Designing a nanobody against a charged site on a PB1 domain protein

A surface made of charged and polar groups is difficult to bind, because water already satisfies those groups and a binder must replace whatever it displaces. The site studied here, on a PB1 domain-containing protein from the Opisthorchiidae, posed this problem with a helical stretch of mixed charge beside an acidic loop. The binder was a nanobody of 121 residues. All structures and effects on binding were computed by prediction, and none was measured.

Target sequence: MPVVKIHLKLPEPKKPEVCRWTPNKPLNDLTIKDIHNRCEKMDDGTYDNYSIRWNDGTDMCLITNNDQLREAIRLQRAKIKDTEEEFSFYVEAHPPVKSAGGRPAARPR

Starting nanobody: QVQLQESGGGLVQAGGSLRLSCAASGTTLSSYKMGWYRQAPGKEREFVAAIGLFGSTLYADSVKGRFTISRDNAKNTVYLQMNSLKPEDTAVYYCAVIRRGFRSKDSEGYWGQGTQVTVSS

Predicted starting complex, target first:
Amino acid sequence: MPVVKIHLKLPEPKKPEVCRWTPNKPLNDLTIKDIHNRCEKMDDGTYDNYSIRWNDGTDMCLITNNDQLREAIRLQRAKIKDTEEEFSFYVEAHPPVKSAGGRPAARPR
Amino acid sequence: QVQLQESGGGLVQAGGSLRLSCAASGTTLSSYKMGWYRQAPGKEREFVAAIGLFGSTLYADSVKGRFTISRDNAKNTVYLQMNSLKPEDTAVYYCAVIRRGFRSKDSEGYWGQGTQVTVSS
Repeated sequence: MPVVKIHLKLPEPKKPEVCRWTPNKPLNDLTIKDIHNRCEKMDDGTYDNYSIRWNDGTDMCLITNNDQLREAIRLQRAKIKDTEEEFSFYVEAHPPVKSAGGRPAARPR
Repeated sequence: QVQLQESGGGLVQAGGSLRLSCAASGTTLSSYKMGWYRQAPGKEREFVAAIGLFGSTLYADSVKGRFTISRDNAKNTVYLQMNSLKPEDTAVYYCAVIRRGFRSKDSEGYWGQGTQVTVSS
């Protein structure tokens, strides 16, 4: 089973977190939502918006849709020469967008 | 204005099951992380379960394997299926929008009036 390494950058003052994760599906079926769900578990649901990138050896390339995710996986796999597959993604969590949310409803005391 | 209404509580024998519902008005629940919390008499409110934007779930250790959180976007409703109920599960259960983290006691999201669950031995 391939291993995915998630490098999660959190808004300051929180330190970056890194985890290794073995998805319960083939990598060709992996989606951006799967990466989001993993990051959400890493930060205990604190954030709801993430930017996902991968390093192609020269640049940190943005992943915004599942086609780009599959291309990132294909290109990373082409560079791996041993039988142990490890795929890295660099994810930045963003603070929640300020909105009307957060106003408490009336509640019993 | 988001308003949440819990329902489905009641009196049940130990080992029994209940399904709680949380219906919303003024918003679409699928746009929010949602949670269930409970408060027993003389105790502080505690986290029970949460469901993320894309269906990830998290449970308090005391309820893992017995409780299941889910949502139905067509009905704009979040559910808590509670199986193998114990007297220790007796509490008022609250549905809430989560803003700060699944386990944060400082979350000031919207929540409803709560629904009483009483589990007798």

Residues were numbered sequentially along each chain, without an antibody numbering scheme. The target's helical stretch included Lys33, His36, Asn37, Glu40 and Lys41, and its loop ran from Asp44 to Asp48. The nanobody met them with its three binding loops, CDR1, CDR2 and CDR3. Each round altered the working design, the best obtained up to then, and was compared with it. Changed residues always belonged to the binder.

The first round changed tyrosine 32 to lysine in CDR1, where the tyrosine had no steady target contact. Predicted binding was improved, and the change was carried forward. The lysine made no steady contact either, so contacts did not explain the gain, although added positive charge may have suited the acidic loop.

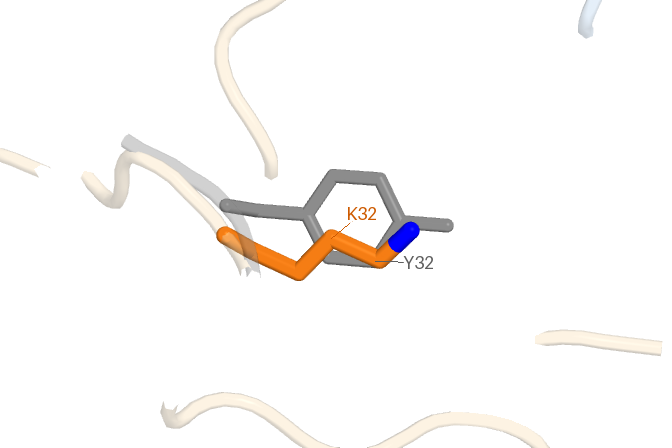
Tyrosine 32 to lysine, with no target residue near enough to draw; close-ups show old side chains in gray, new ones in orange and target residues in blue. Only one of the repeated predictions is pictured each time, with dashes for its possible hydrogen bonds; the text follows the consensus of the predictions, so the two can differ.

The second round changed serine 56 to asparagine in CDR2 and tyrosine 110 to arginine in CDR3. The serine had rested against target Asn37 and the tyrosine against target Pro104. The modelled interaction became much weaker. No reliable binding arrangement emerged, so new contacts could not be assigned. Crowding at position 56 was conceivable, but the two changes could not be separated.

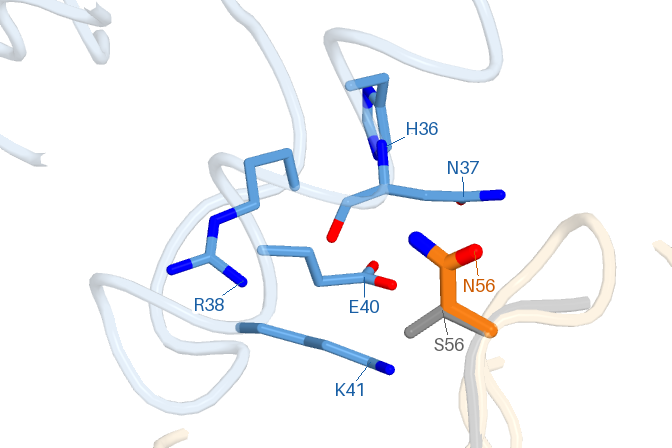
Serine 56 to asparagine, overlaid on the earlier pose near target Asn37, Glu40 and Lys41.

In the third round, phenylalanine 102 was changed to serine. This CDR3 residue had lain against target Glu40, Asp44 and Gly45, sharing a backbone-to-backbone hydrogen bond with Asp44. The variant came out far behind in the prediction, and its placement was uncertain. Serine has the same backbone groups, so the loss probably reflected the missing ring, which could cover the exposed glycine and the carbon portions of the acidic residues.

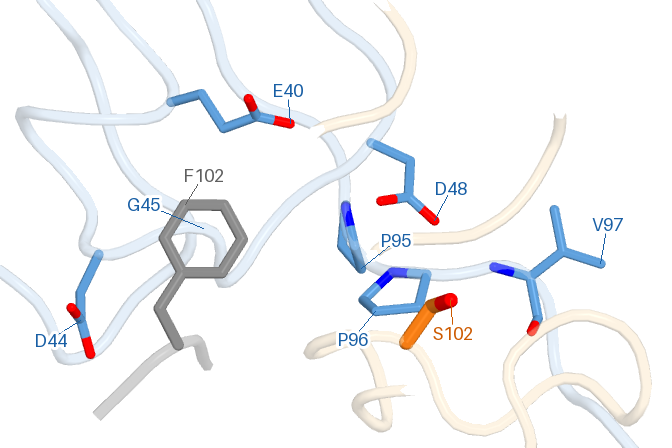
Phenylalanine 102 to serine, overlaid on the earlier pose beside target Glu40, Asp44 and Gly45.

The fourth round paired phenylalanine 54 to methionine with tyrosine 110 to phenylalanine. Phe54, in CDR2, had contacted target Lys33 and His36 while its backbone hydrogen-bonded to Asn37, and Tyr110 had touched target Pro104. Predicted binding was sharply reduced, and the model could not place the nanobody with confidence. Flexible methionine may have been a poor substitute for a flat ring, though the lost tyrosine hydroxyl could also have contributed.

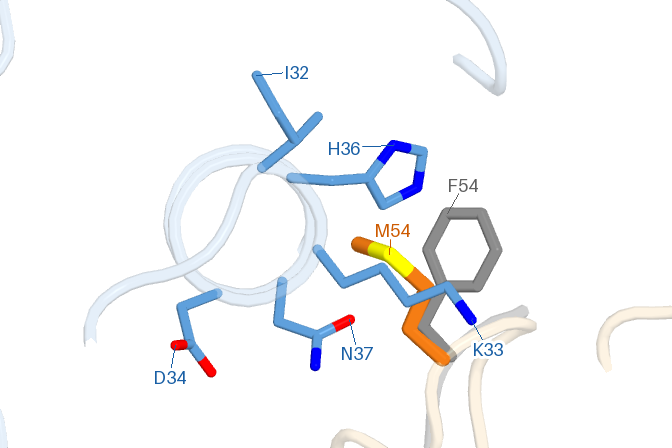
Phenylalanine 54 to methionine, overlaid on the earlier pose by target Lys33, His36 and Asn37.

The fifth round changed lysine 33 to arginine in CDR1. The lysine had donated a hydrogen bond to the backbone of target Gly45 and formed a salt bridge with Asp48. The modelled interaction grew weaker, with no dependable pose. Since the charge was preserved, the compact ammonium tip of lysine probably fitted between these partners better than a broad guanidinium group.

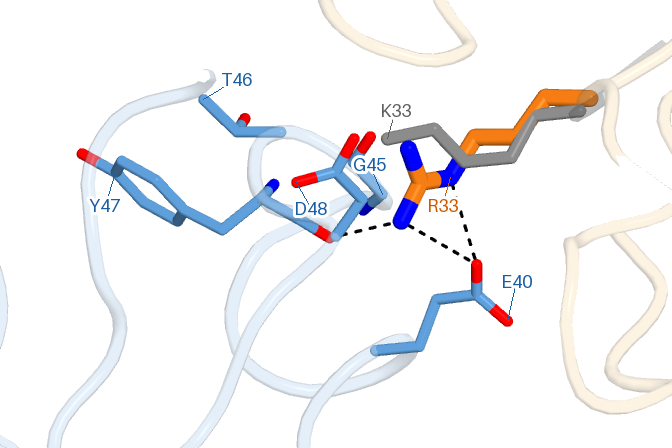
Lysine 33 to arginine near target Glu40 and the loop from Gly45 to Asp48.

The sixth round combined lysine 33 to glutamine, leucine 53 to histidine and phenylalanine 102 to asparagine. Lys33 had engaged target Gly45 and Asp48, Leu53 in CDR2 had leaned on Asp48, and Phe102 had covered Glu40, Asp44 and Gly45. This design fell far behind in the prediction and lacked a credible pose. Removing a charge and two nonpolar surfaces offered several possible causes, none of them isolated.

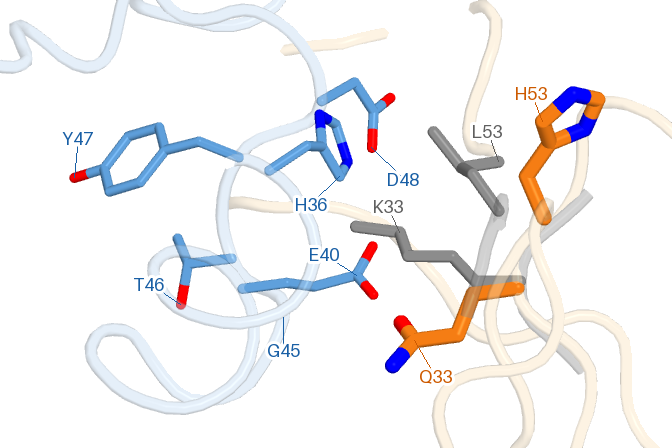
Lysine 33 to glutamine and leucine 53 to histidine, overlaid on the earlier pose near target Glu40, Gly45 and Asp48.

In the seventh round, phenylalanine 54 was changed to arginine and arginine 100, in CDR3, to leucine. The ring had lain on target Lys33 and His36, and the backbone of Arg100 had hydrogen-bonded to target Thr46. Predicted binding dropped steeply, leaving the geometry unresolved. An arginine beside the target's lysine could have been repelled, while the leucine removed a positive charge near the acidic loop.

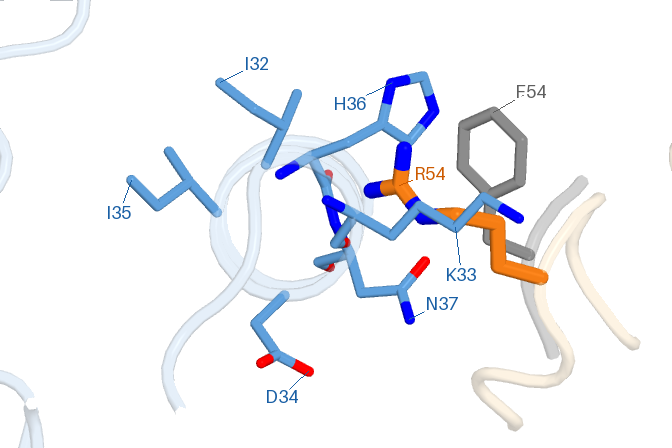
Phenylalanine 54 to arginine, overlaid on the earlier pose among target Lys33, His36 and Asn37.

The eighth round changed leucine 53 to arginine, leucine 58 to asparagine and glycine 101 to leucine. Leu53 had contacted target Asp48, whereas Leu58 in CDR2 only grazed Asp44 and Gly101 in CDR3 lightly touched Asp44, Gly45 and Thr46. The modelled interaction was far weaker, and no convincing complex formed. Arginine might have paired with Asp48, but extra bulk at position 53 or 101 may have prevented a close approach.

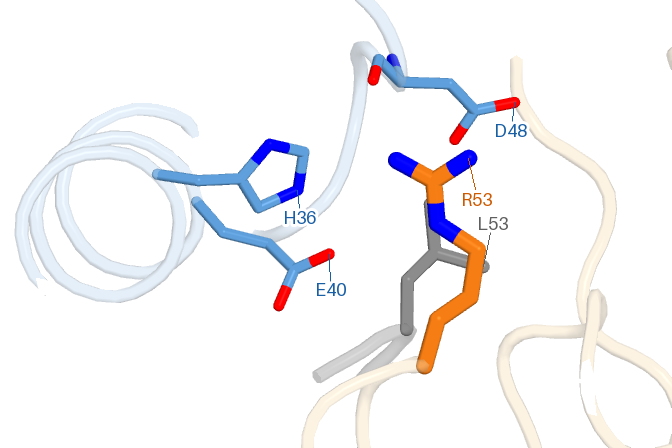
Leucine 53 to arginine, overlaid on the earlier pose near target His36, Glu40 and Asp48.

The ninth round brought together lysine 33 to threonine, glycine 52 to tyrosine in CDR2, and arginine 100 to threonine. The old residues had, respectively, bonded to target Gly45 and Asp48, brushed Glu40, and made a backbone hydrogen bond to Thr46. The variant came out behind in the prediction, without a trustworthy pose. Short, neutral threonine could not reproduce the lysine's salt bridge, one plausible cause among several.

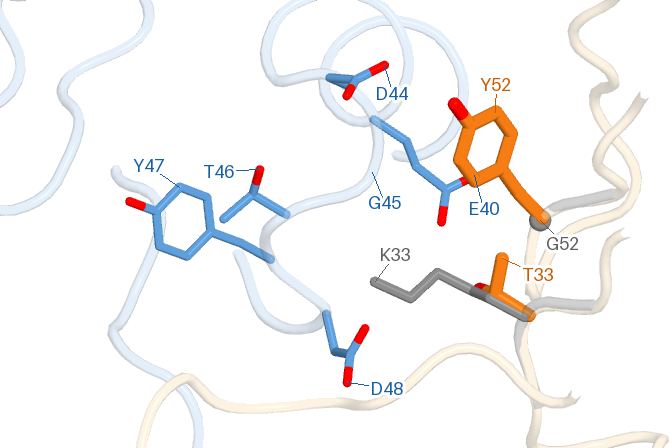
Lysine 33 to threonine and glycine 52 to tyrosine, overlaid on the earlier pose by target Glu40, Gly45 and Asp48.

The tenth round changed glycine 55 to isoleucine, arginine 100 to lysine and arginine 103 to proline. Gly55 in CDR2 had skimmed target Asn37, and Arg100 had bonded to Thr46. Arg103 in CDR3 had held target Asp44 through packing, a salt bridge and a backbone hydrogen bond. Predicted binding was greatly reduced, and the pose was undetermined. Proline lacks both the charge and a backbone NH, making it a likely contributor, though replacing glycine could also have strained CDR2.

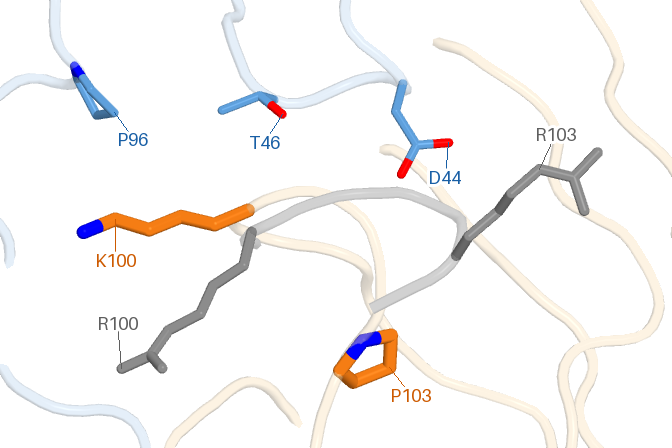
Arginine 103 to proline and arginine 100 to lysine, overlaid on the earlier pose near target Asp44, Thr46 and Pro96.

In the eleventh round, isoleucine 98 was changed to valine and arginine 99 to threonine, both in CDR3. The isoleucine had no steady contact, and the arginine only grazed target Ser99. The modelled interaction became much stronger, and both changes entered the working design. Neither new residue touched the target consistently. Elsewhere, binder Phe102 gained a backbone hydrogen bond to target Asp44, while Phe54 lost its bond to Asn37. The smaller side chains may together have let CDR3 settle better against the acidic loop.

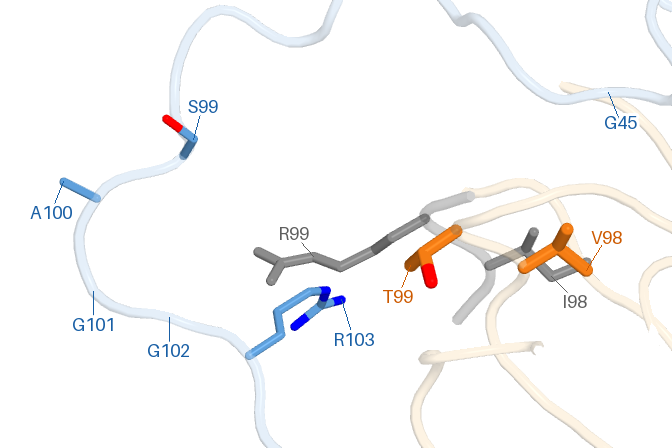
Arginine 99 to threonine and isoleucine 98 to valine, with target Gly45 and Ser99 to Arg103.

The twelfth round combined phenylalanine 54 to glutamate with arginine 103 to asparagine. Phe54 had packed against target Lys33 and His36, and Arg103 had contacted Asp44, including a backbone hydrogen bond. The prediction put this variant far behind and gave it no settled position. Any attraction between glutamate and the target's lysine apparently failed to compensate for losing the ring, the arginine or both.

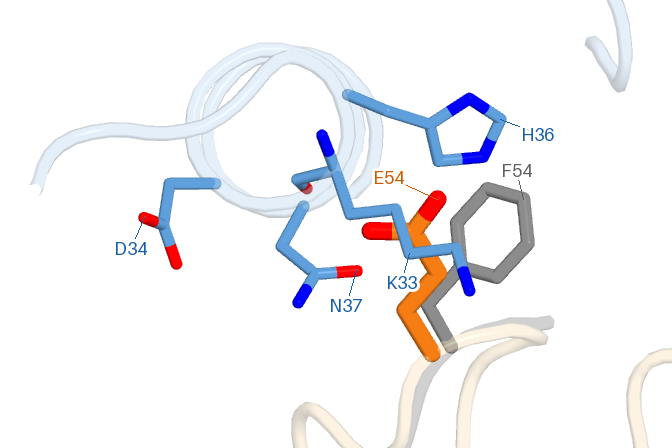
Phenylalanine 54 to glutamate, overlaid on the earlier pose beside target Lys33, Asp34 and His36.

The thirteenth round changed only phenylalanine 54 to glutamine, at the same contact with target Lys33 and His36. Predicted binding was heavily reduced, and no pose could be trusted. This isolated change suggested that the ring mattered, probably by presenting a flat face to the histidine and the lysine's hydrocarbon chain. That reading also fitted the methionine, arginine and glutamate variants.

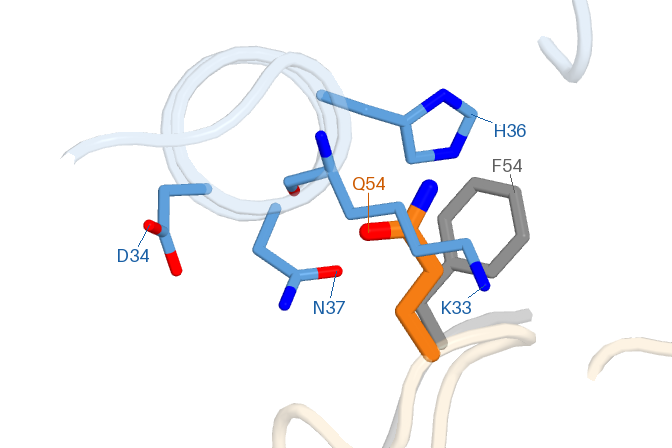
Phenylalanine 54 to glutamine, overlaid on the earlier pose near target Lys33, His36 and Asn37.

The fourteenth round changed leucine 53 to histidine and arginine 103 to glutamate. Leu53 had touched target Asp48 and by now hydrogen-bonded to Glu40 through its backbone, while Arg103 had engaged Asp44. The modelled interaction weakened greatly, with no reliable arrangement. Glutamate beside Asp44 would bring like charges together, a likely penalty, although the histidine's share remained unknown.

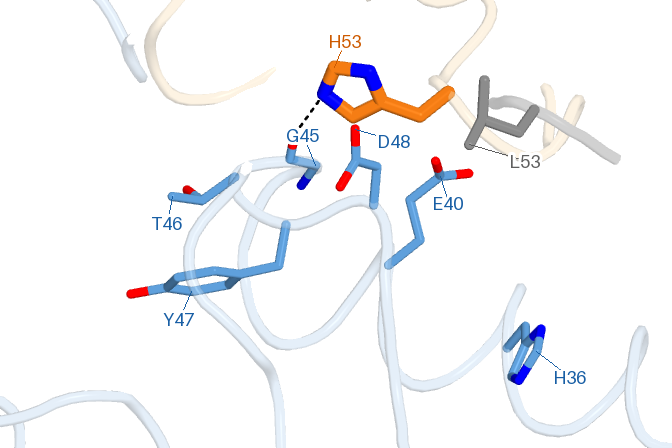
Leucine 53 to histidine near target His36, Glu40 and Asp48.

The fifteenth round changed serine 56 to glycine, serine 107 to asparagine and tyrosine 110 to asparagine. Ser56 had rested on target Asn37; in CDR3, Ser107 had no steady contact and Tyr110 merely brushed target Ala106. The variant came out ahead in the prediction, and all three changes were kept. The pose shifted, with Gly56 only grazing Asn37 and neither asparagine making steady contact. Glycine may have given CDR2 room to adjust, but no single change could be credited.

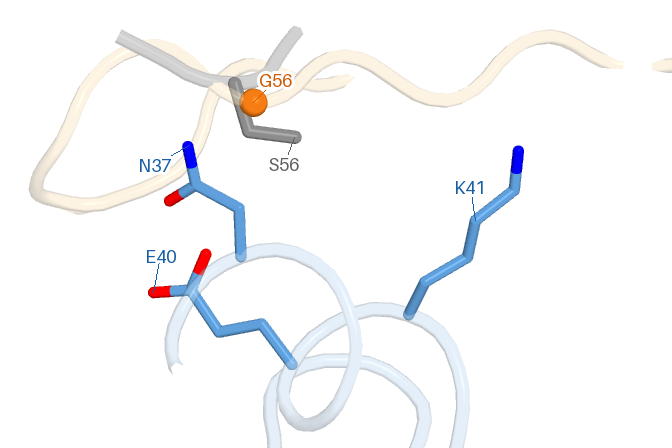
Serine 56 to glycine beside target Asn37, Glu40 and Lys41.

The sixteenth round changed leucine 53 to threonine and arginine 103 to tyrosine. Leu53 had contacted target Glu40 and Asp48, and Arg103 had held Asp44 with a salt bridge, a backbone hydrogen bond and packing. Predicted binding was much reduced. Thr53 kept the leucine's contacts and added a hydrogen bond to Glu40, but Tyr103 scarcely reached Asp44. Binder Lys33 gained contact with Glu40, and Phe54 left target Lys33 while picking up Glu40 and Asp48. The added contacts probably could not offset the lost hold on Asp44.

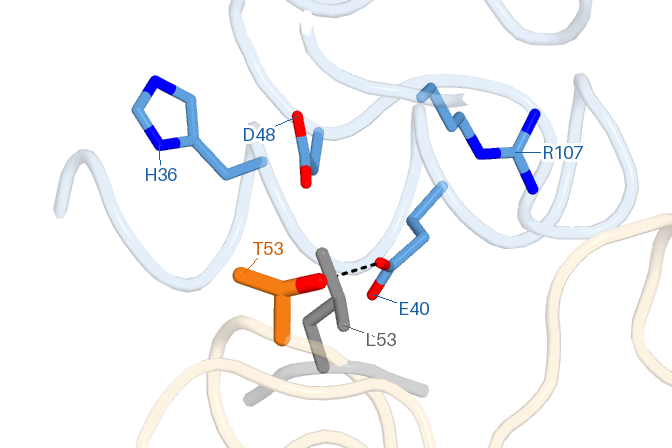
Leucine 53 to threonine, with target His36, Glu40, Asp48 and Arg107.

The best design overall was that of the fifteenth round, carrying Lys32, Gly56, Val98, Thr99, Asn107 and Asn110. Its modelled interaction was far stronger than the starting nanobody's, and its interface was predicted with confidence.

Final nanobody: QVQLQESGGGLVQAGGSLRLSCAASGTTLSSKKMGWYRQAPGKEREFVAAIGLFGGTLYADSVKGRFTISRDNAKNTVYLQMNSLKPEDTAVYYCAVVTRGFRSKDNEGNWGQGTQVTVSS

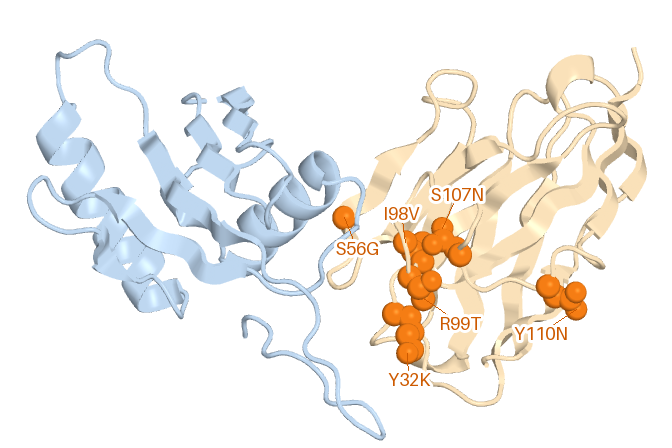
The final complex, with the target in pale blue, the binder in pale orange and side chains differing from the start as orange spheres.

Against this target, the predictions favored two aromatic rings supported by well-placed positive charges. Binder Phe54 lay against target Lys33 and His36, with its backbone bond to Asn37 restored, and Phe102 covered Glu40, Asp44 and Gly45. Binder Lys33 bridged the Gly45 backbone and Asp48, while Arg103 paired with Asp44. Single changes supported both rings and the lysine, whereas evidence for the arginine came only from combinations. Leu53 against target Asp48 and Leu58 against Lys41 completed the interface.

The predictions disfavored polar replacements for either ring, arginine at position 33, and neutral or acidic residues at position 103. Variants replacing glycine 52, 55 or 101 with bulky residues also fell behind, although always alongside other changes. The predicted gains came from leaving the central contacts intact and altering their surroundings, mostly with smaller side chains that made little or no contact with the target.